The target was a GNAT family N-acetyltransferase from Paenibacillus.

Target sequence: MQIQNENGRFFVANDGKDLAEITYSLDKEAGELVIDHTRVSEELRGQGTGQELVRAVVDKARNENLKIVPVCSYAAHQFEKHPEYKDVLSGNTGGRA

Starting antibody Fv, numbered sequentially along each chain: VH: QVQLVQSGAEVKKPGSSVKVSCKASGGTSSNYLISWVRQAPGQGLEWMGWIIFRDGTTNYAQKFQGRVIITADESSNTAYMELNSLKSEDTAVYYCAKSYAFEPNSPFFPYGSEQRIWGQGTMVTVSS VL: DIVLTQTPLSLPVSLGDQASISCRSSQSVKLFLGLDGLHWYLQKPGQSPKLLIYKGSFRFSGVPDRFSGSGSGTDFTLKISRVEAEDLGVYFCSQSSYSGRSTFGAGTKLELK

Predicted structure:
């Protein structure tokens, strides 16, 4: 199943039913994507779907020169597990002064 | 654009209470935290407490524990700070400020951090 | 509670000078992922405070690059490379920690000589 994108979310669906999603909002003034919620249905648990959804938001932030605020605890734990996401974490400018 | 608009100035007598409102625009897209900070004339900033807007969790500075009540009304996107048993030393400008509220299980900052947006301030004068 | 000590409390400058303000915390303010829970605000006369630098060294949106923050753990510095008239006012450091309680430094007044 492919990850799809529409305004404010990435999601996985089958037969019109959402099985997993990550939602975000854009804070234009701060240049930040705020991750609000992550949900993975029991059908997809253990398949890494949540990690793929967080990666999709990370890729979006990189492509659009945005930073991420992981308000959602699942997303925050993914940033803990994946130090390579640090380049898009809000509060980290990659050492630029 | 996100804004915080506070209620107008108040003049109060010692022993009374004041309730200051802080209305947030755009506050329903993310869970956020409203802090209350006061500044007596010619003095620095003093943190009073905060509320996590969506779930009502509060934390108060020890100095104000028992005198301050911070509440929120999600339906109107408004937070309130009530300070009881007013004294002349409570004469100050009272600010609200907004930050992101991380969820309780977050390895990051389970409570908000920097105050990104500030209200215009509400002058409360306590005089006999 | 964590006590923040700012020095100096008053900093007279000429326009174009470099300015440097220190904030020292009584305990470490380190957070996860090497971040620091130490933030800088400017309050111009008659205005609300505004965020300048957050999490030790990161400039907030719209803040000029003449402002920089450095330091880690307990010892932090705000620098202004060339002071402009719009920079005058009172600078506060603030901390946020895992306890959920914040504190502010006493402030540093940046003013013309």
């Amino acid at each position: 199943m492919q990850i799809q994108n529409e305004n404010g979310r990435f999601f996985v669906a089958n037969d019109g039913k959402d099985l997993a999603e990550i939602t975000y909002s854009l804070d234009k003034e701060a240049g930040e994507l705020v991750i609000d919620h992550t949900r993975v249905s029991e059908e997809l648990r253990g398949q890494g779907t949540g990690q793929e959804l967080v990666r999709a938001v990370v890729d979006k932030a990189r492509n659009e020169n945005l930073k991420i605020v992981p308000v959602c605890s699942y997303a925050a734990h993914q940033f803990e597990k994946h130090p390579e996401y640090k380049d898009v974490l809000s509060g980290n400018t990659g050492g630029r002064a | 654009q996100v804004q915080l608009v506070q209620s107008g100035a108040e003049v109060k007598k010692p022993g009374s209470s004041v309730k200051v409102s802080c209305k947030a625009s755009g506050g329903t897209s993310s869970n956020y935290l409203i802090s209350w900070v006061r500044q007596a004339p010619g003095q620095g900033l003093e943190w009073m407490g905060w509320i996590i807007f969506r779930d009502g969790t509060t934390n108060y500075a020890q100095k104000f524990q028992g005198r301050v009540i911070i509440t929120a009304d999600e339906s109107s996107n408004t937070a309130y700070m009530e300070l009881n048993s007013l004294k002349s030393e409570d004469t100050a400008v009272y600010y609200c400020a907004k930050s992101y509220a991380f969820e309780p299980n977050s390895p990051f900052f389970p409570y908000g951090s920097e105050q990104r947006i500030w209200g215009q301030g509400t002058m409360v004068t306590v005089s006999s | 509670d964590i006590v923040l000590t700012q020095t100096p409390l008053s900093l007279p400058v000429s326009l174009g000078d470099q300015a440097s303000i220190s904030c020292r915390s009584s305990q470490s303010v380190k957070l996860f992922l090497g971040l620091d829970g130490l933030h800088w605000y400017l309050q111009k006369p008659g205005q609300s405070p505004k965020l300048l630098i957050y999490k030790g060294s990161f400039r907030f949106s719209g803040v000029p690059d003449r402002f920089s923050g450095s330091g880690s753990g307990t010892d932090f510095t705000l620098k202004i490379s060339r002071v402009e008239a719009e920079d005058l006012g009172v600078y506060f450091c603030s901390q946020s920690s895992y306890s959920g309680r914040s504190t502010f430094g006493a402030g540093t007044k940046l003013e013309l000589k």

Every structure and binding outcome here was predicted by computation, and none was measured.

## Candidate 1

We began with heavy-chain L33A + light-chain F32P, which was predicted to improve binding. Heavy-chain position 33 had no lasting contact before or after, while in CDR-L1, proline gave up Phe32's packing against target Glu80. Nearby, light-chain Leu33 gained target Phe79 as heavy-chain Phe108 lost it, and heavy-chain Asn105 and Ser106 reached target Ser73. Proline may have reshaped its loop, though neither mutation was tested alone. This became the incumbent.

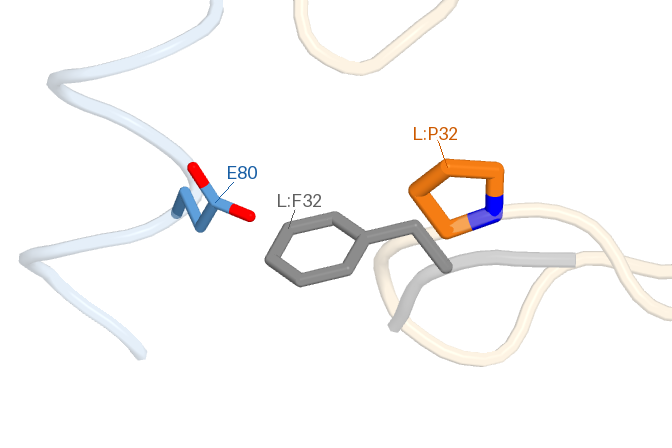
Light-chain F32P beside target Glu80, with the old side chain gray, the new one orange and target residues blue. Each close-up shows one of several predicted models, with close polar atoms joined by dashes; only those that persist from model to model count as bonds in the text.

## Candidate 2

Heavy-chain P107V + F108S was predicted to impair binding severely. In CDR-H3, Pro107 had rested on the target helix at Ala76, His77 and Glu80, with Phe108 also against Ala76. No reliable binding geometry emerged, perhaps because the loop lost both proline's rigidity and a large nonpolar surface.

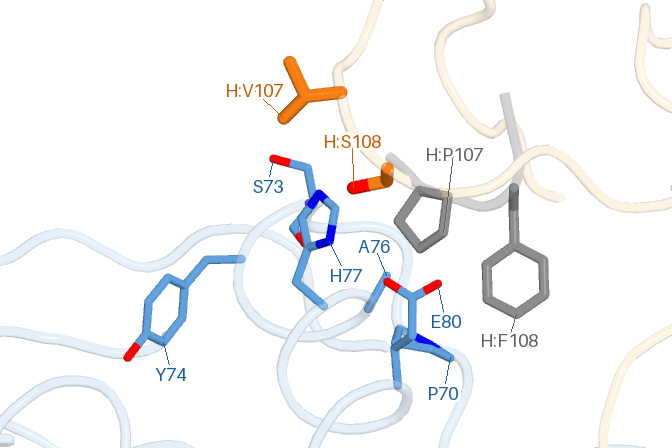
Heavy-chain P107V + F108S, overlaid on the earlier pose near target Ala76, His77 and Glu80.

## Candidate 3

With light-chain L33F + G56L, the prediction was impaired binding. Leu33 had nestled against target Phe79, Glu80 and Leu89, but phenylalanine kept only Glu80, and light-chain Leu35 also lost target Leu89. Position 56 made no stable contact either way. A rigid ring may fit this patch less well than a branched aliphatic side chain.

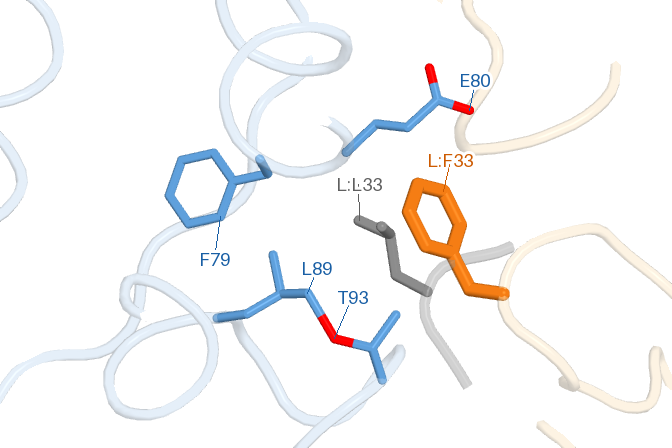
Light-chain L33F with target Phe79, Glu80 and Leu89.

## Candidate 4

Next came heavy-chain Y100N + light-chain Y54M, predicted to impair binding. In CDR-H3, Tyr100 had hydrogen-bonded to target Asp27 while covering Val34, Val69 and Val71, and framework Tyr54 had bonded to target Glu32. The antibody now docked differently, with Asn100 bonding to target His37 and Met54 against target Asp36 and Val71. Asparagine was probably too small and polar to cover those valines.

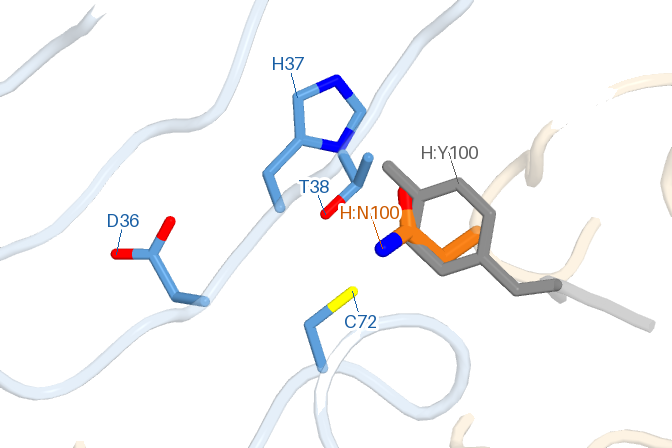
Heavy-chain Y100N near target Asp36 and His37, with the old binder overlaid on the new pose.

## Candidate 5

For heavy-chain N31E + light-chain Y54W, binding was predicted to be greatly impaired. Asn31 had only grazed target Val71, Tyr54 had bonded to target Glu32, and the mutant found no dependable placement. Added negative charge near an acidic surface, or tryptophan's bulk, could have been responsible.

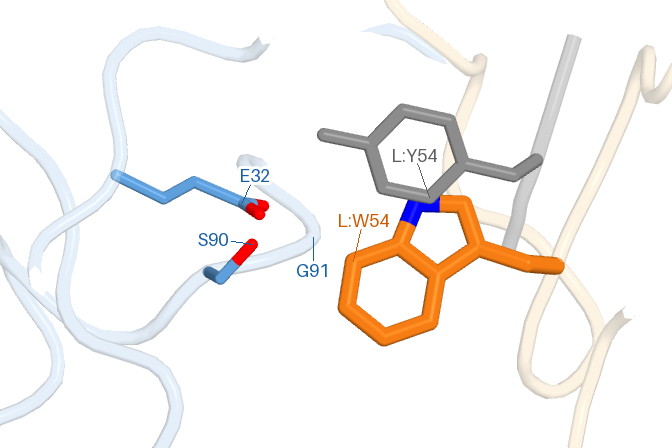
Light-chain Y54W with target Glu32, Ser90 and Gly91.

## Candidate 6

Heavy-chain F53M + light-chain F58N was predicted to improve binding greatly. Position 53, in CDR-H2, formed no lasting contact with either side chain. In CDR-L2, Phe58 had spread across target Lys67, Gly91, Asn92 and Thr93, whereas asparagine settled on Gly91 and hydrogen-bonded to its backbone. A small amide plausibly suits this polar loop better than a ring, although Met53 may have contributed indirectly. Both mutations were carried forward in the new incumbent.

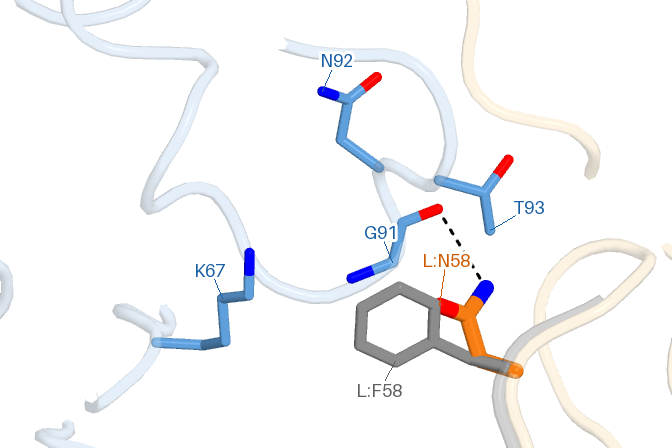
Light-chain F58N with target Lys67, Gly91, Asn92 and Thr93.

## Candidate 7

Heavy-chain S29F + light-chain Y98K left predicted binding essentially unchanged. Neither position, in CDR-H1 and CDR-L3 respectively, engaged the target steadily before or after. Notice that heavy-chain Ser30 lost its hydrogen bond to target Asp36 at no evident net cost. The incumbent stayed.

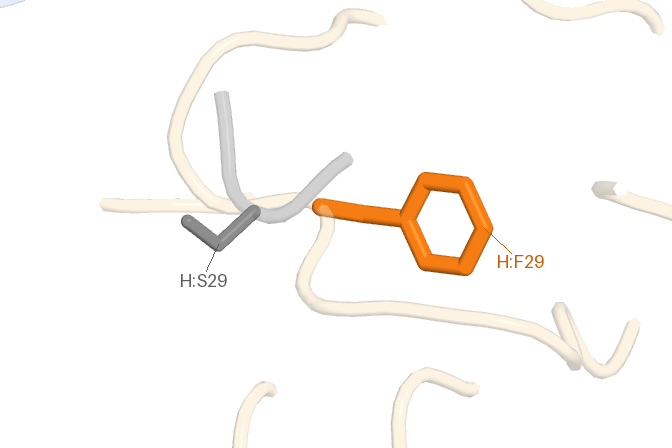
Heavy-chain S29F, with the old binder overlaid on the new pose and no target residue close enough to draw.

## Candidate 8

We then had heavy-chain R116K + light-chain S61R, which was predicted to impair binding. In CDR-H3, lysine preserved Arg116's salt bridge to target Glu32. In CDR-L2, arginine lay against target Glu29 and Ala30 but lacked Ser61's hydrogen bond to the Glu29 backbone. Light-chain Leu33 also lost its backbone bond to target Lys86. Keeping the charge pair was apparently not enough.

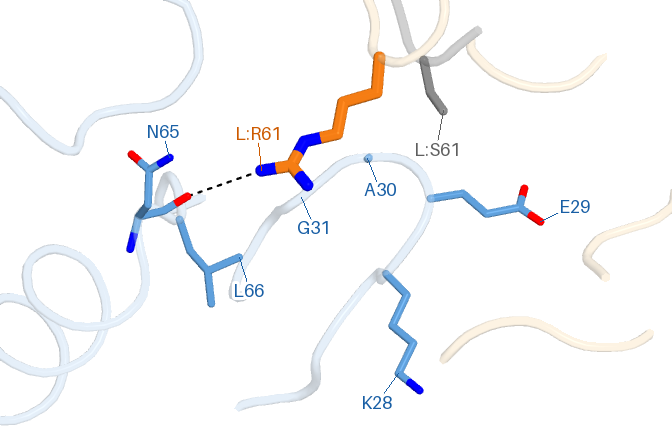
Light-chain S61R with target Lys28, Glu29 and Ala30.

## Candidate 9

After heavy-chain N31L + light-chain L33V, predicted binding was much as before. Leu31 gave CDR-H1 fuller contact with target Val71. Val33 lay against target Glu80, Lys86 and Leu89, but lost Phe79 and the backbone bond to Lys86. Gains and losses may have cancelled, and neither mutation was kept.

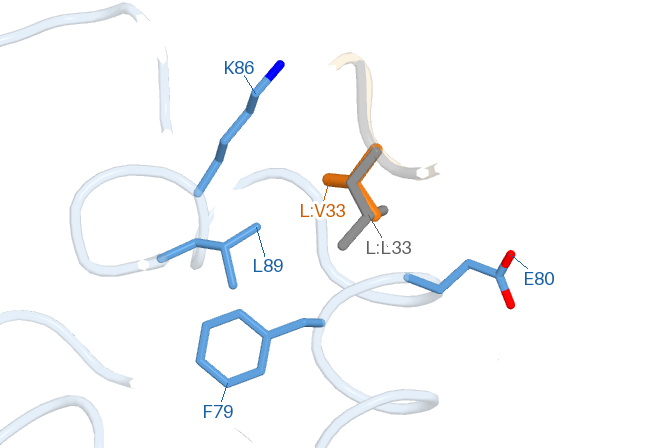
Light-chain L33V with target Phe79, Glu80, Lys86 and Leu89.

## Candidate 10

Heavy-chain E114P + light-chain L33F was predicted to impair binding sharply. The complex could not be placed with confidence. Glu114 had made no stable contact, but proline could have distorted CDR-H3. Phenylalanine again replaced the leucine that fitted against target Phe79, Glu80 and Leu89, so either mutation might have mattered.

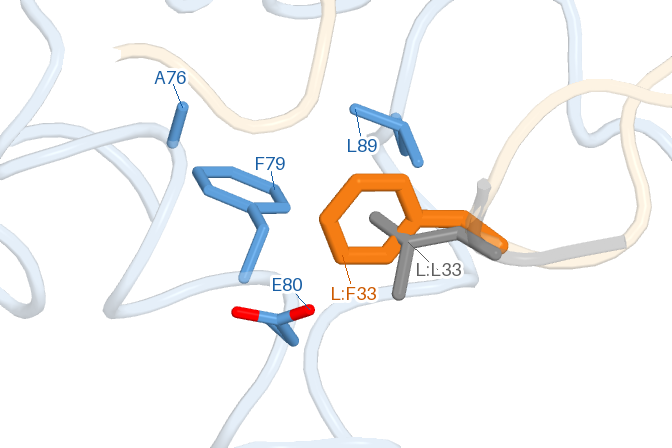
Light-chain L33F with target Ala76, Phe79, Glu80 and Leu89.

## Candidate 11

The prediction for heavy-chain S30Q + S106Y was impaired binding. Glutamine dropped Ser30's bond to target Asp36. Ser106 had touched only target Ser73, and tyrosine added packing on Ala76 and hydrogen bonds to Glu80 and the His77 backbone. However, heavy-chain Tyr100 and Phe102 both lost target Val71, and Phe102 lost Pro70 too. New polar bonds seemingly failed to repay that nonpolar packing.

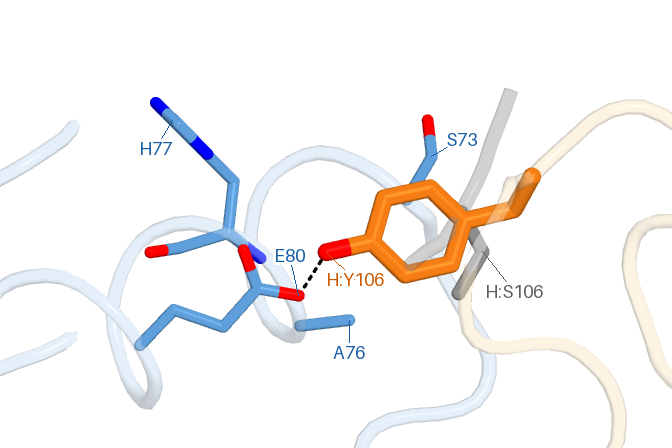
Heavy-chain S106Y with target Ser73, Ala76, His77 and Glu80.

## Candidate 12

With heavy-chain T28M + P107N, binding was predicted to be heavily impaired. Methionine lost Thr28's contact with target Ser25. Asparagine traded Pro107's fit along the target helix for a hydrogen bond to Glu80, while heavy-chain Asn105 lost its bond to target His77 and heavy-chain Tyr100 slipped off target Val71. As in candidate 2, removing proline may have loosened the loop.

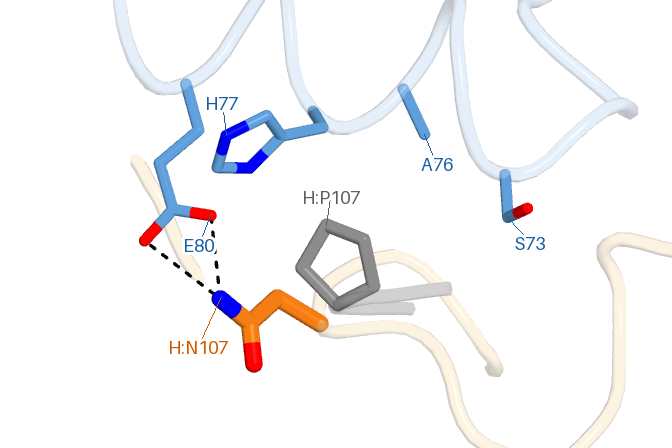
Heavy-chain P107N with target Ser73, Ala76, His77 and Glu80.

## Candidate 13

Heavy-chain E103D + N105D was predicted to impair binding drastically. In CDR-H3, Glu103 had lain against target Cys72 and bonded to Ser73's side chain and backbone, while Asn105 had bonded to target Ser73 and His77. No credible arrangement remained. Asp103 may have been too short, and Asp105 added charge while removing a side-chain hydrogen-bond donor.

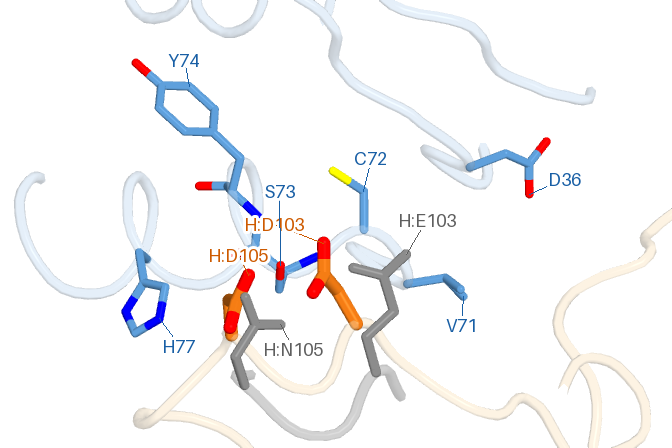
Heavy-chain E103D + N105D, overlaid on the earlier pose near target Cys72, Ser73 and His77.

## Candidate 14

For heavy-chain S29N + R116T, a large impairment of binding was predicted. Position 29 still had no stable contact, and threonine, short and uncharged, gave up Arg116's salt bridge to target Glu32. Heavy-chain Tyr100 gained a hydrogen bond to that glutamate, but it apparently could not compensate.

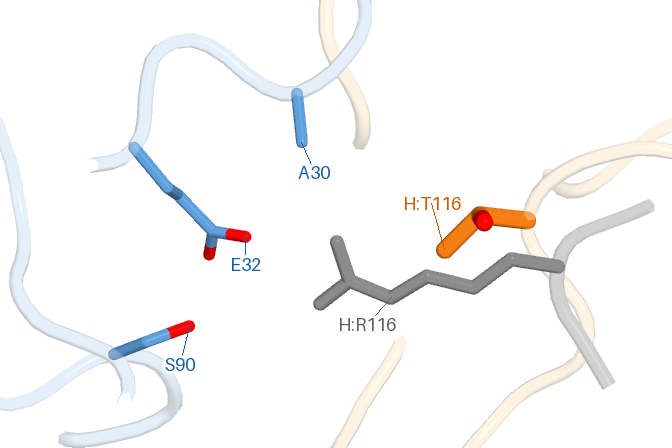
Heavy-chain R116T with target Ala30, Glu32 and Ser90.

## Candidate 15

Heavy-chain S30A + R116E was predicted to impair binding profoundly. Its placement on the target was unresolved. Alanine removed the hydroxyl that had bonded to target Asp36, but candidates 7 and 9 had tolerated losing that bond. The likelier cause was charge reversal at position 116, where glutamate would repel target Glu32.

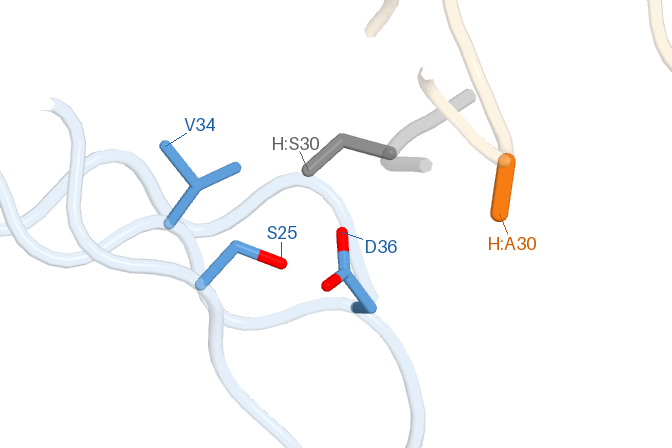
Heavy-chain S30A, overlaid on the earlier pose near target Ser25, Val34 and Asp36.

## Candidate 16

Light-chain Y54H + S57E made no appreciable difference to predicted binding. Histidine only brushed target Glu32, Ser90 and Gly91, as tyrosine had in the incumbent. Glu57 lay more closely against target Thr93 than serine had, while heavy-chain Phe102 lost target Pro70 and heavy-chain Glu103 lost target Cys72. The incumbent remained.

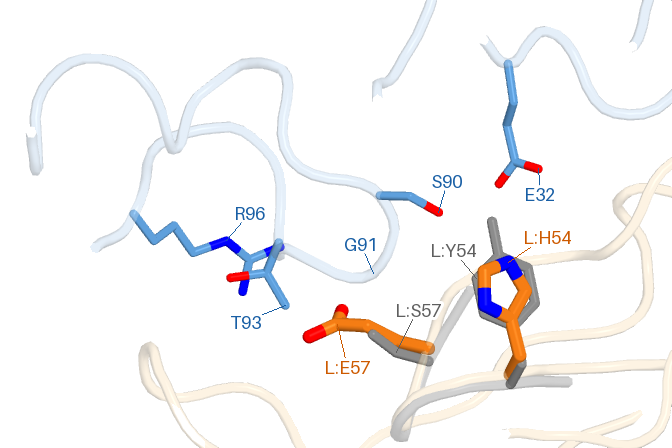
Light-chain Y54H + S57E with target Glu32, Ser90, Gly91 and Thr93.

## What the predictions favored

The best design overall was candidate 6, carrying heavy-chain L33A + F53M and light-chain F32P + F58N. It was predicted to improve binding greatly over the start, with moderate confidence in the interface.

Final sequence: VH: QVQLVQSGAEVKKPGSSVKVSCKASGGTSSNYAISWVRQAPGQGLEWMGWIIMRDGTTNYAQKFQGRVIITADESSNTAYMELNSLKSEDTAVYYCAKSYAFEPNSPFFPYGSEQRIWGQGTMVTVSS VL: DIVLTQTPLSLPVSLGDQASISCRSSQSVKLPLGLDGLHWYLQKPGQSPKLLIYKGSNRFSGVPDRFSGSGSGTDFTLKISRVEAEDLGVYFCSQSSYSGRSTFGAGTKLELK

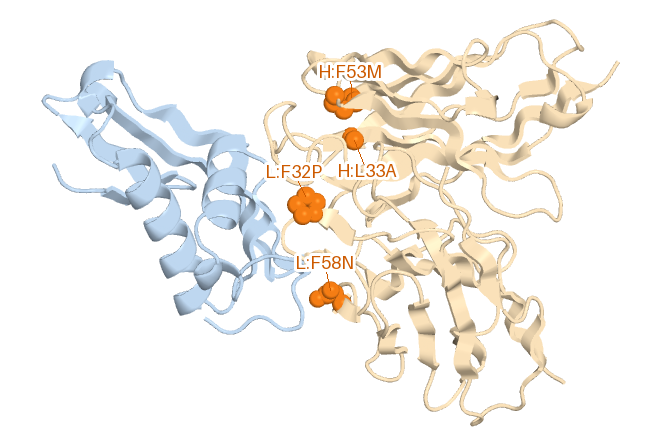
The final complex, with the target pale blue, the binder pale orange and side chains differing from the start as orange spheres.

So what did this target want? Mutations came in pairs, so each preference is an inference. Heavy-chain CDR-H3 carried most of the interface. The predictions favored aromatic Tyr100 and Phe102 over the nonpolar patch around target Val71, Glu103 and neutral Asn105 bonding to target Ser73, and rigid Pro107 with nonpolar Phe108 on the helix. They also favored a positive charge, preferably arginine, at position 116 opposite target Glu32.

On the light chain, they favored proline at 32, an aliphatic residue at 33 near target Leu89, and small polar residues that could bond to the target's backbone: Asn58 at Gly91 and Ser61 at Glu29.

They argued against a ring at light-chain 33, bulk at heavy-chain 106, replacing heavy-chain Pro107, and acidic residues at heavy-chain 105 or 116. Extra hydrogen bonds did not appear worth having when they came at the expense of nonpolar packing.